User: The target is small ribosomal subunit protein uS10 from Listeria monocytogenes serovar 1/2a.

Target sequence: MAKQKIRIRLKAYDHRILDQSAEKIVETAKRSGASVSGPIPLPTEKSIYTVLRAVHKYKDSREQFEMRTHKRLIDIVNPTPQTVDSLMRLDLPSGVDIEIKL

Starting nanobody, numbered sequentially: QWQLVESGGGLVQAGGSLRLSCTASGFIHPWLLMGWYRQTAGNEREWVAFIDFDGGDLYADSVKGRFTISRDNAKNTVYLQMNSLKPEDTAVYYCATVEQRRGLWHSWGQGTPVTVSS

Predicted complex (target, then binder):
Amino acid sequence: MAKQKIRIRLKAYDHRILDQSAEKIVETAKRSGASVSGPIPLPTEKSIYTVLRAVHKYKDSREQFEMRTHKRLIDIVNPTPQTVDSLMRLDLPSGVDIEIKL
Amino acid sequence: QWQLVESGGGLVQAGGSLRLSCTASGFIHPWLLMGWYRQTAGNEREWVAFIDFDGGDLYADSVKGRFTISRDNAKNTVYLQMNSLKPEDTAVYYCATVEQRRGLWHSWGQGTPVTVSS
Repeated sequence: MAKQKIRIRLKAYDHRILDQSAEKIVETAKRSGASVSGPIPLPTEKSIYTVLRAVHKYKDSREQFEMRTHKRLIDIVNPTPQTVDSLMRLDLPSGVDIEIKL
Repeated sequence: QWQLVESGGGLVQAGGSLRLSCTASGFIHPWLLMGWYRQTAGNEREWVAFIDFDGGDLYADSVKGRFTISRDNAKNTVYLQMNSLKPEDTAVYYCATVEQRRGLWHSWGQGTPVTVSS
């Protein structure tokens, strides 16, 4: 096995900042000379939250909020020294969670 | 929040070895990268090595074959074994983590100085 791979998983509730972040990562890796696979959309995760609303006549009134976690997968193959340095210096917006596997 | 404490720095002759340690206190997610940067006077910090929770590692070209990163998850500790040291390795070495909730933002320790005499 001669090639190194960096696997990046991105998660966000806002798909717009997620896709912008994914694009930044892909562009940064490509400029550094690495090969890039993705961004690949992963299945969206749904969470349902129930909140009781305190209204005068509706003490048992309930509202449900659906939160969707959007996910993207990016594989960076054969990263160069510049690839790692550039990725670690990226400024990504708040609300984007990133998981990096080496 | 993390607190990172580096240790193991010092003065060593060229060709010698040192082992740096970094202990994280507080909350550390198992999927965070941990690793090492170094900084010489008047220069930007440069990355040295990173390791993930499962032992996957990545090295800067300048240290491949000479430095080895490892971790002890039970102690929340990451080690950098530095062999065949050269005067160009002289720097302040910083332990770092990648903070997922803030993108690729790094958290830093206070640093441990390493001096390699020729």

Model: All structures and outcomes here are computed predictions, and real binding may differ.

User: The first step is L104F, in CDR3, where leucine rests against the target's L87, M88, L90, I98 and I100. Does it reduce predicted affinity?

Model: No, predicted affinity seems steady. Phenylalanine keeps those contacts and also reaches the target's I25 and L92, with no evident benefit. The starting design remains the template.

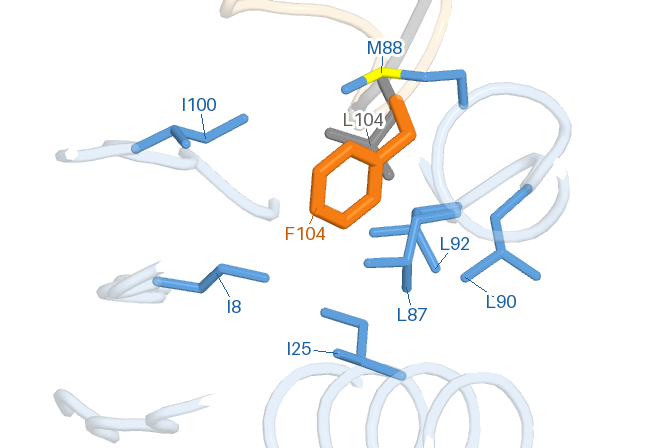
L104F near L87, M88, L90 and I100, with the old side chain gray, the new one orange and target residues blue. In every panel, a dashed line is a polar contact in that particular model; a bond that most other predictions lack is treated as absent in the text.

User: The binder's Q100, also in CDR3, grazes target residues V96 to E99. True or false: Q100N and the template should bind about equally?

Model: True, they are predicted to bind about equally. The shorter amide also only skims the target, so there is probably little to lose in this pose.

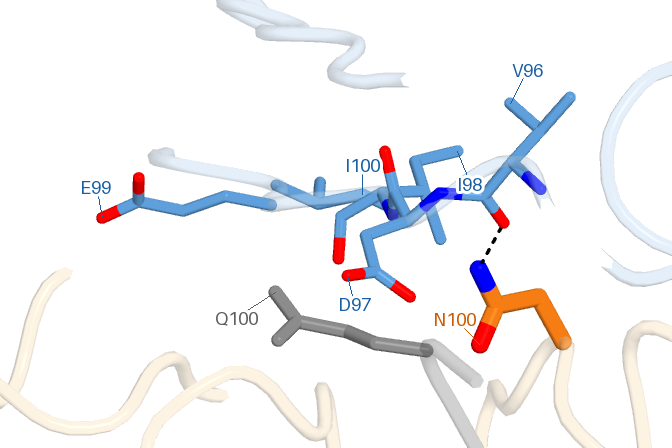
Q100N beside target residues V96 to I100.

User: G56, in CDR2, brushes the target's L102. Is G56L expected to be enhancing, neutral or detrimental?

Model: Detrimental, by prediction. No reliable pose emerges, so contacts cannot explain the drop.

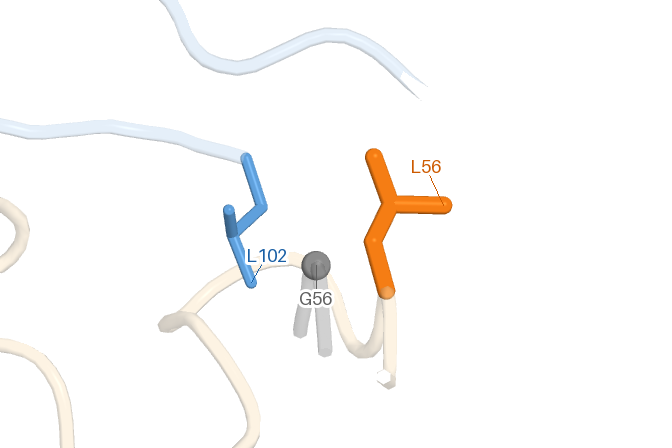
G56L beside the target's L102.

User: Does G56F, placing a ring at that same spot, reduce modelled affinity?

Model: Yes, modelled affinity seems to decrease, and the pose is again uncertain. The loop may need glycine's small size or backbone freedom.

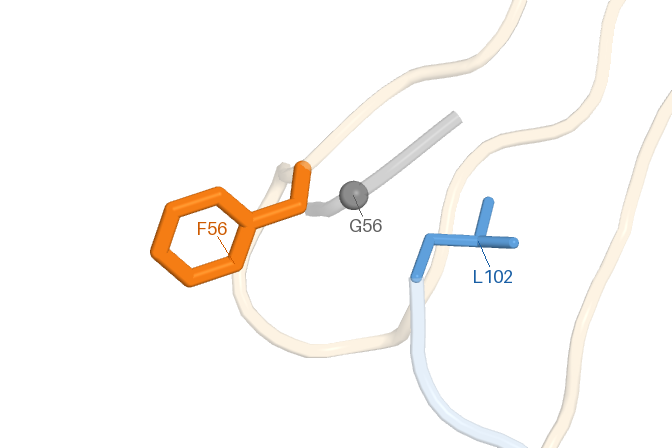
G56F beside the target's L102.

User: The binder's D57 grazes the target's L102, while W105 in CDR3 has no stable contact. True or false: D57T/W105H should bind about as well as the template?

Model: False; it is predicted to bind far better and becomes the template. T57 only skims the target's Q4 and L102, and H105 has no lasting contact. Elsewhere, binder K64 meets target Q4 and binder R102 pairs backbones with target L92, while the binder's W31 and L104 lose some packing. The benefit may be an indirect resettling of the loops, and neither mutation can be credited alone.

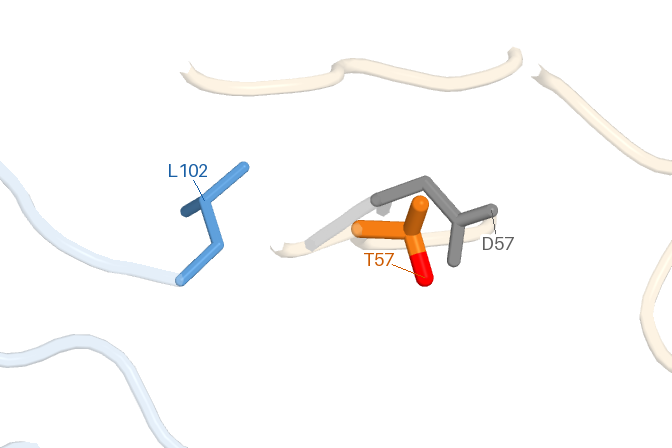
D57T beside the target's L102.

User: The binder's L104 now lies against target M88 and pairs backbones with target L90. How would you classify L104F here?

Model: Detrimental in the prediction. The ring contacts the target's L87, M88, L90, I98 and I100, but the backbone bond disappears, as do hydrogen bonds from binder Q100. Bulk that the earlier pose tolerates may displace this more closely bonded loop.

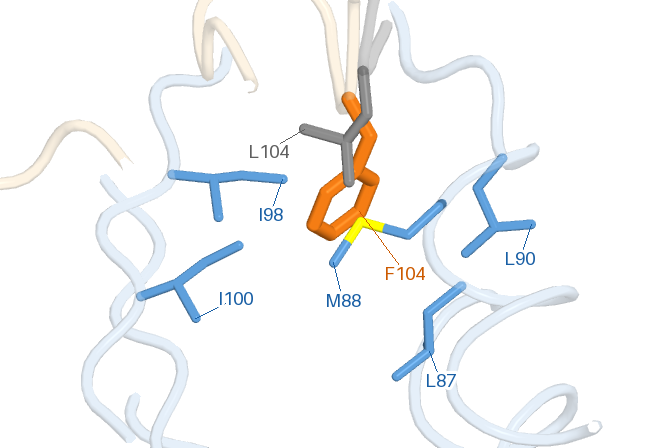
L104F among the target's L87, M88, L90, I98 and I100.

User: Next is D52Y/L58S/Q100M. D52 hydrogen-bonds to the target backbone at L102, and Q100 at V96 and I98, while L58 contacts the target's Q4, I6, V84 and L102. Does this reduce computed affinity?

Model: Yes, computed affinity seems to fall sharply. There is no dependable pose to examine. Removing polar anchors and hydrophobic packing together is a plausible cause, but their shares are unknown.

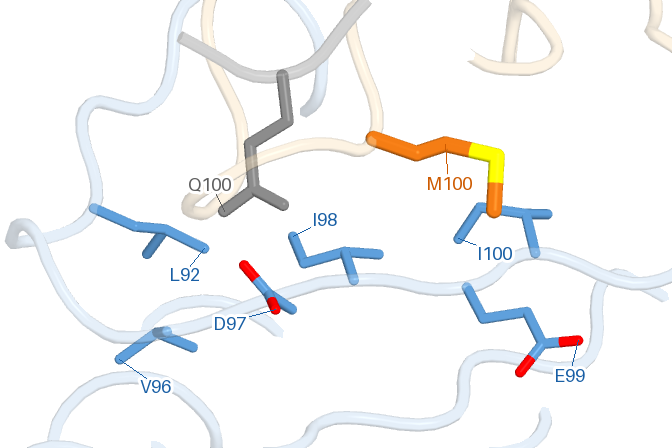
Q100M near the target's L92 and V96 to I100.

User: Q100S alone shortens that glutamine bonded to the target's V96 and I98. True or false: predicted binding stays about equal?

Model: False; the variant is predicted to bind worse. Serine keeps the bond to I98 but misses V96, and CDR3 loses its backbone bonds to the target's L90 and L92. Serine is probably too short to bridge both sites.

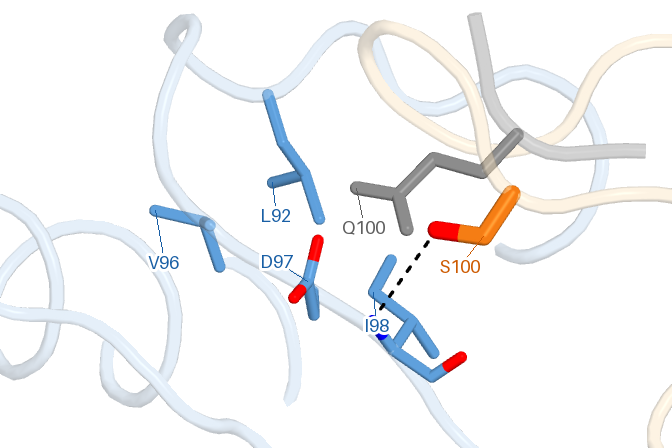
Q100S near the target's L92, V96, D97 and I98.

User: Classify L32Y/L58T/Y59S. L32 grazes the target's I98 and I100, L58 sits against its Q4, I6, V84 and L102, and Y59's backbone bonds to its Q4.

Model: Detrimental, as modelled. Y32 and S59 make no stable contact, and T58 retains only L102. Binder W31 gains packing, but binder Q100 loses its hydrogen bonds. Reduced hydrophobic coverage at position 58 may contribute, though this step does not isolate it.

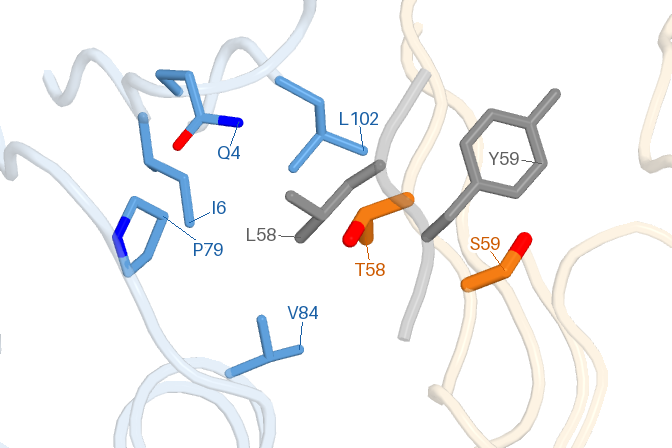
L58T/Y59S near the target's Q4, I6, P79, V84 and L102.

User: The binder's R102 pairs backbones with target L92. Does R102G reduce expected affinity?

Model: Yes, expected affinity seems to decrease. Glycine merely brushes the target's L92, P93 and S94. Although the lost bond belongs to the backbone, a side chain may help by limiting the loop's flexibility.

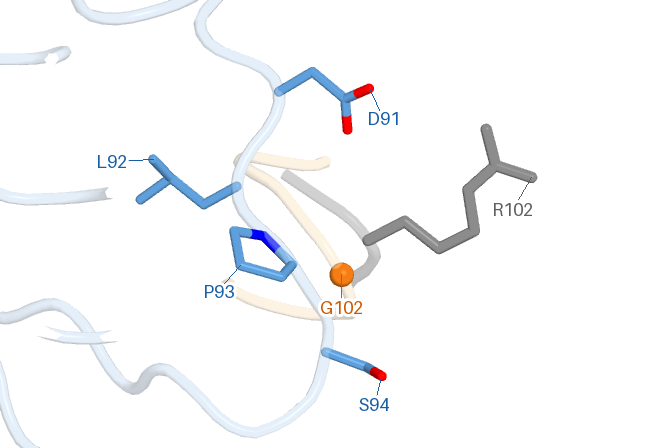
R102G beside target residues D91 to S94.

User: F53, in CDR2, has no consistent target contact. True or false: F53T and the template should bind about equally?

Model: False; F53T is predicted to bind better and joins the template. Threonine hydrogen-bonds to the target's K101, although binder R102 loses its bond to target L92. A small hydroxyl-bearing residue probably suits the lysine's charged tip better than a phenyl ring does.

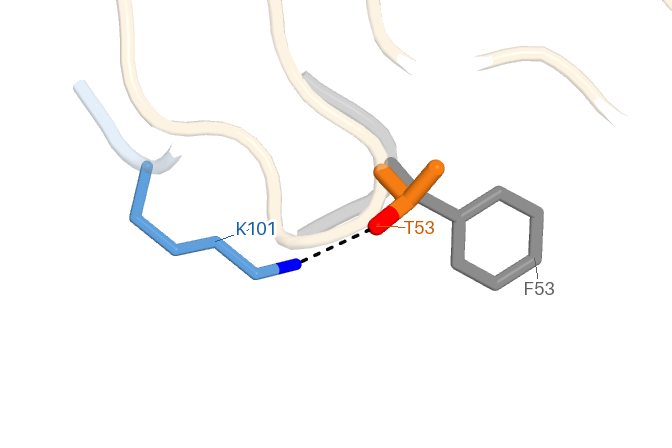
F53T beside the target's K101.

User: Binder Q100 still bonds to the target's V96 and I98, and leans on its D97. Is Q100A enhancing, neutral or detrimental?

Model: Strongly detrimental, by prediction. Alanine hardly reaches I98, both hydrogen bonds vanish, and binder L104 loses its backbone bond to target L90. The amide appears to brace CDR3 in this template.

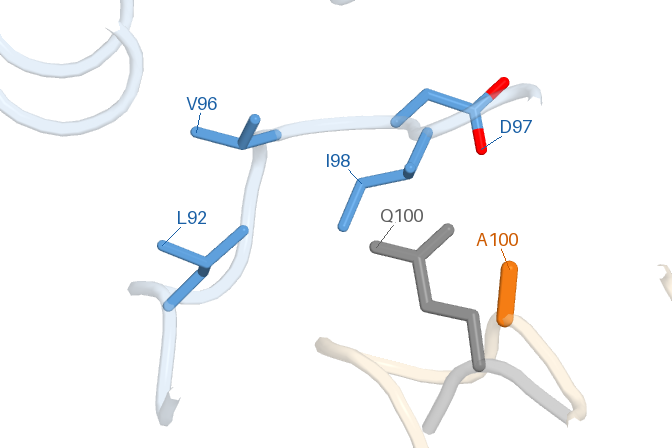
Q100A near the target's L92, V96, D97 and I98.

User: D52L/Y59G replaces the residues hydrogen-bonded to the target's L102 and Q4, respectively. Does it reduce predicted affinity?

Model: Yes, predicted affinity seems to drop steeply, leaving no trustworthy pose. Leucine cannot supply aspartate's hydrogen bond, and glycine may loosen the backbone facing Q4; either could be responsible.

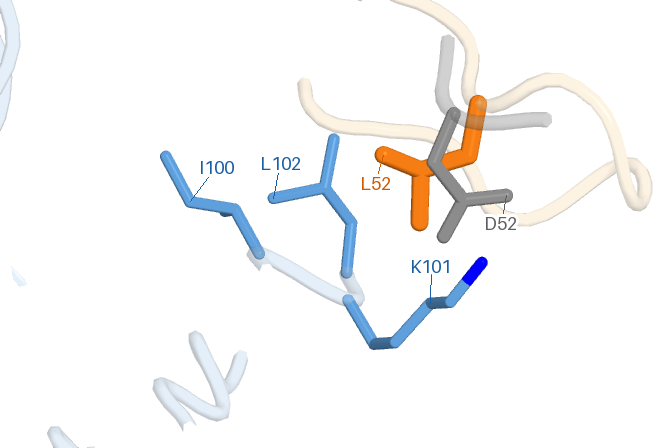
D52L laid onto the template's pose near the target's I100, K101 and L102.

User: D52V/G56V replaces that aspartate and the glycine grazing target L102. True or false: modelled binding is about unchanged?

Model: False; modelled binding is far worse. Without a reliable pose the cause is uncertain, but branched, nonpolar side chains may crowd CDR2 while removing a polar anchor.

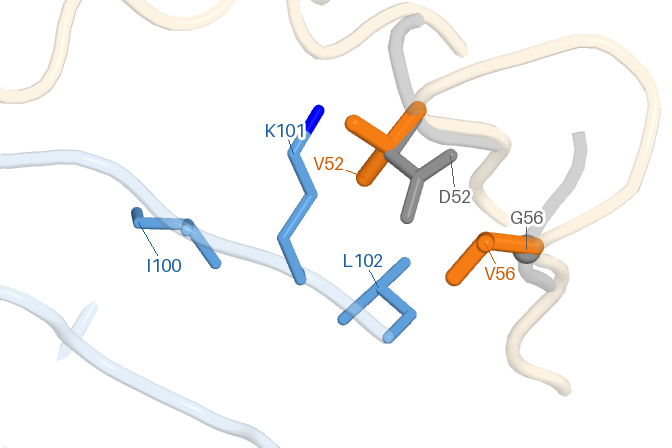
D52V/G56V laid onto the template's pose near the target's I100, K101 and L102.

User: Classify T57M/Q100H. T57 skims the target's Q4 and L102, and Q100 bonds to its V96 and I98.

Model: Detrimental, as computed. Methionine makes the same faint contacts, while histidine keeps the packing and the V96 bond but loses the I98 bond. That loss may matter, though T57M could also contribute.

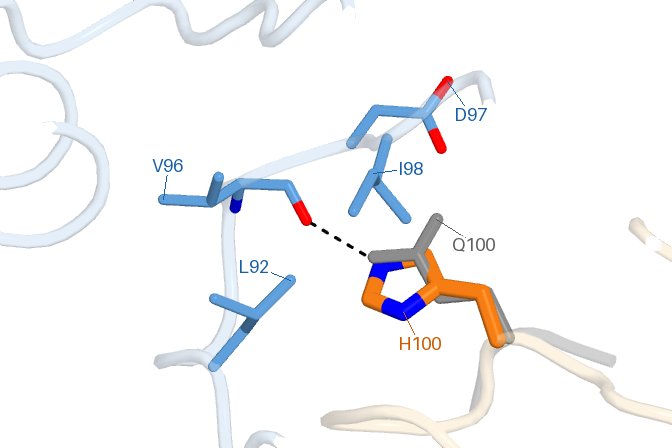
Q100H near the target's L92, V96, D97 and I98.

User: Consider W31I/Q100A/H106L. W31, in CDR1, has no stable contact, Q100 bonds to the target's V96 and I98, and H106 rests on its M88. Does this reduce predicted affinity?

Model: No, predicted affinity seems to increase, and this becomes the template. I31 has no lasting contact and A100 only brushes I98, but L106 pairs backbones with target M88 and contacts target R89. Binder Y37 gains a hydrogen bond to target D85, and binder R102 regains target L92, though binder W47 loses its bond to target P81. Since Q100A alone is strongly unfavorable, one or both partners presumably compensate, perhaps by reseating CDR3.

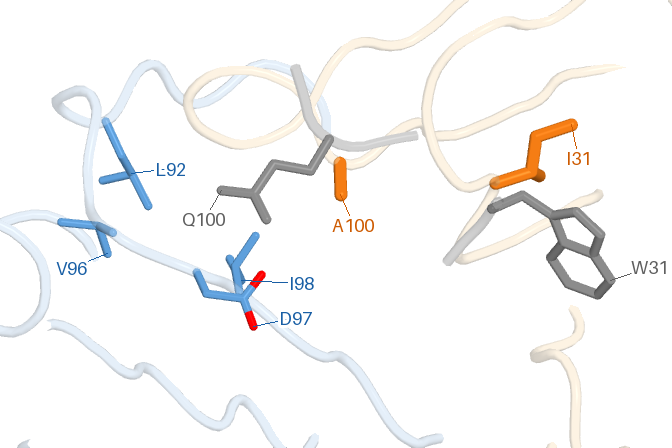
W31I/Q100A with the target's L92, V96, D97 and I98.

User: Which design is best overall?

Model: The one carrying W31I/F53T/D57T/Q100A/W105H/H106L. It is predicted to bind far better than the start, with a confidently modelled interface.

Final sequence: QWQLVESGGGLVQAGGSLRLSCTASGFIHPILLMGWYRQTAGNEREWVAFIDTDGGTLYADSVKGRFTISRDNAKNTVYLQMNSLKPEDTAVYYCATVEARRGLHLSWGQGTPVTVSS

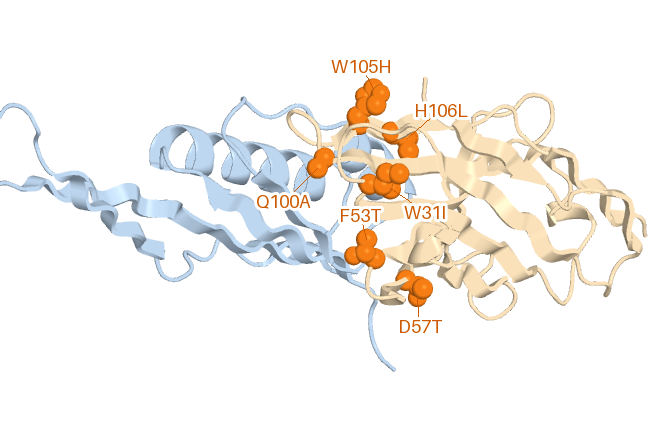
The final complex, with the target pale blue, the binder pale orange and side chains that differ from the start as orange spheres.

User: What does this target want from a binder?

Model: The predictions favor hydrophobic packing edged by hydrogen bonds. The binder's aromatic W47 and F50 cover the target helix at P81, V84 and M88. Its leucines 32, 33 and 104 meet the target's I98, I100 and L102 between them, and its L58 covers target I6 and P79.

In CDR2, they favor short polar side chains: D52 bonds to the backbone of target L102, while T53 and D54 meet target K101 with a hydrogen bond and a salt bridge. In CDR3, they favor backbone pairing of R102, L104 and L106 with the target's L92, L90 and M88.

On the binder, they disfavor bulk at 56, glycine at 102, and phenylalanine at 104 once that backbone is paired. Nonpolar or aromatic residues at 52 and small polar ones at 58 also look risky, though they appear only in combinations. Where binder Q100 bonds to the target backbone, the predictions favor keeping it unless other mutations compensate.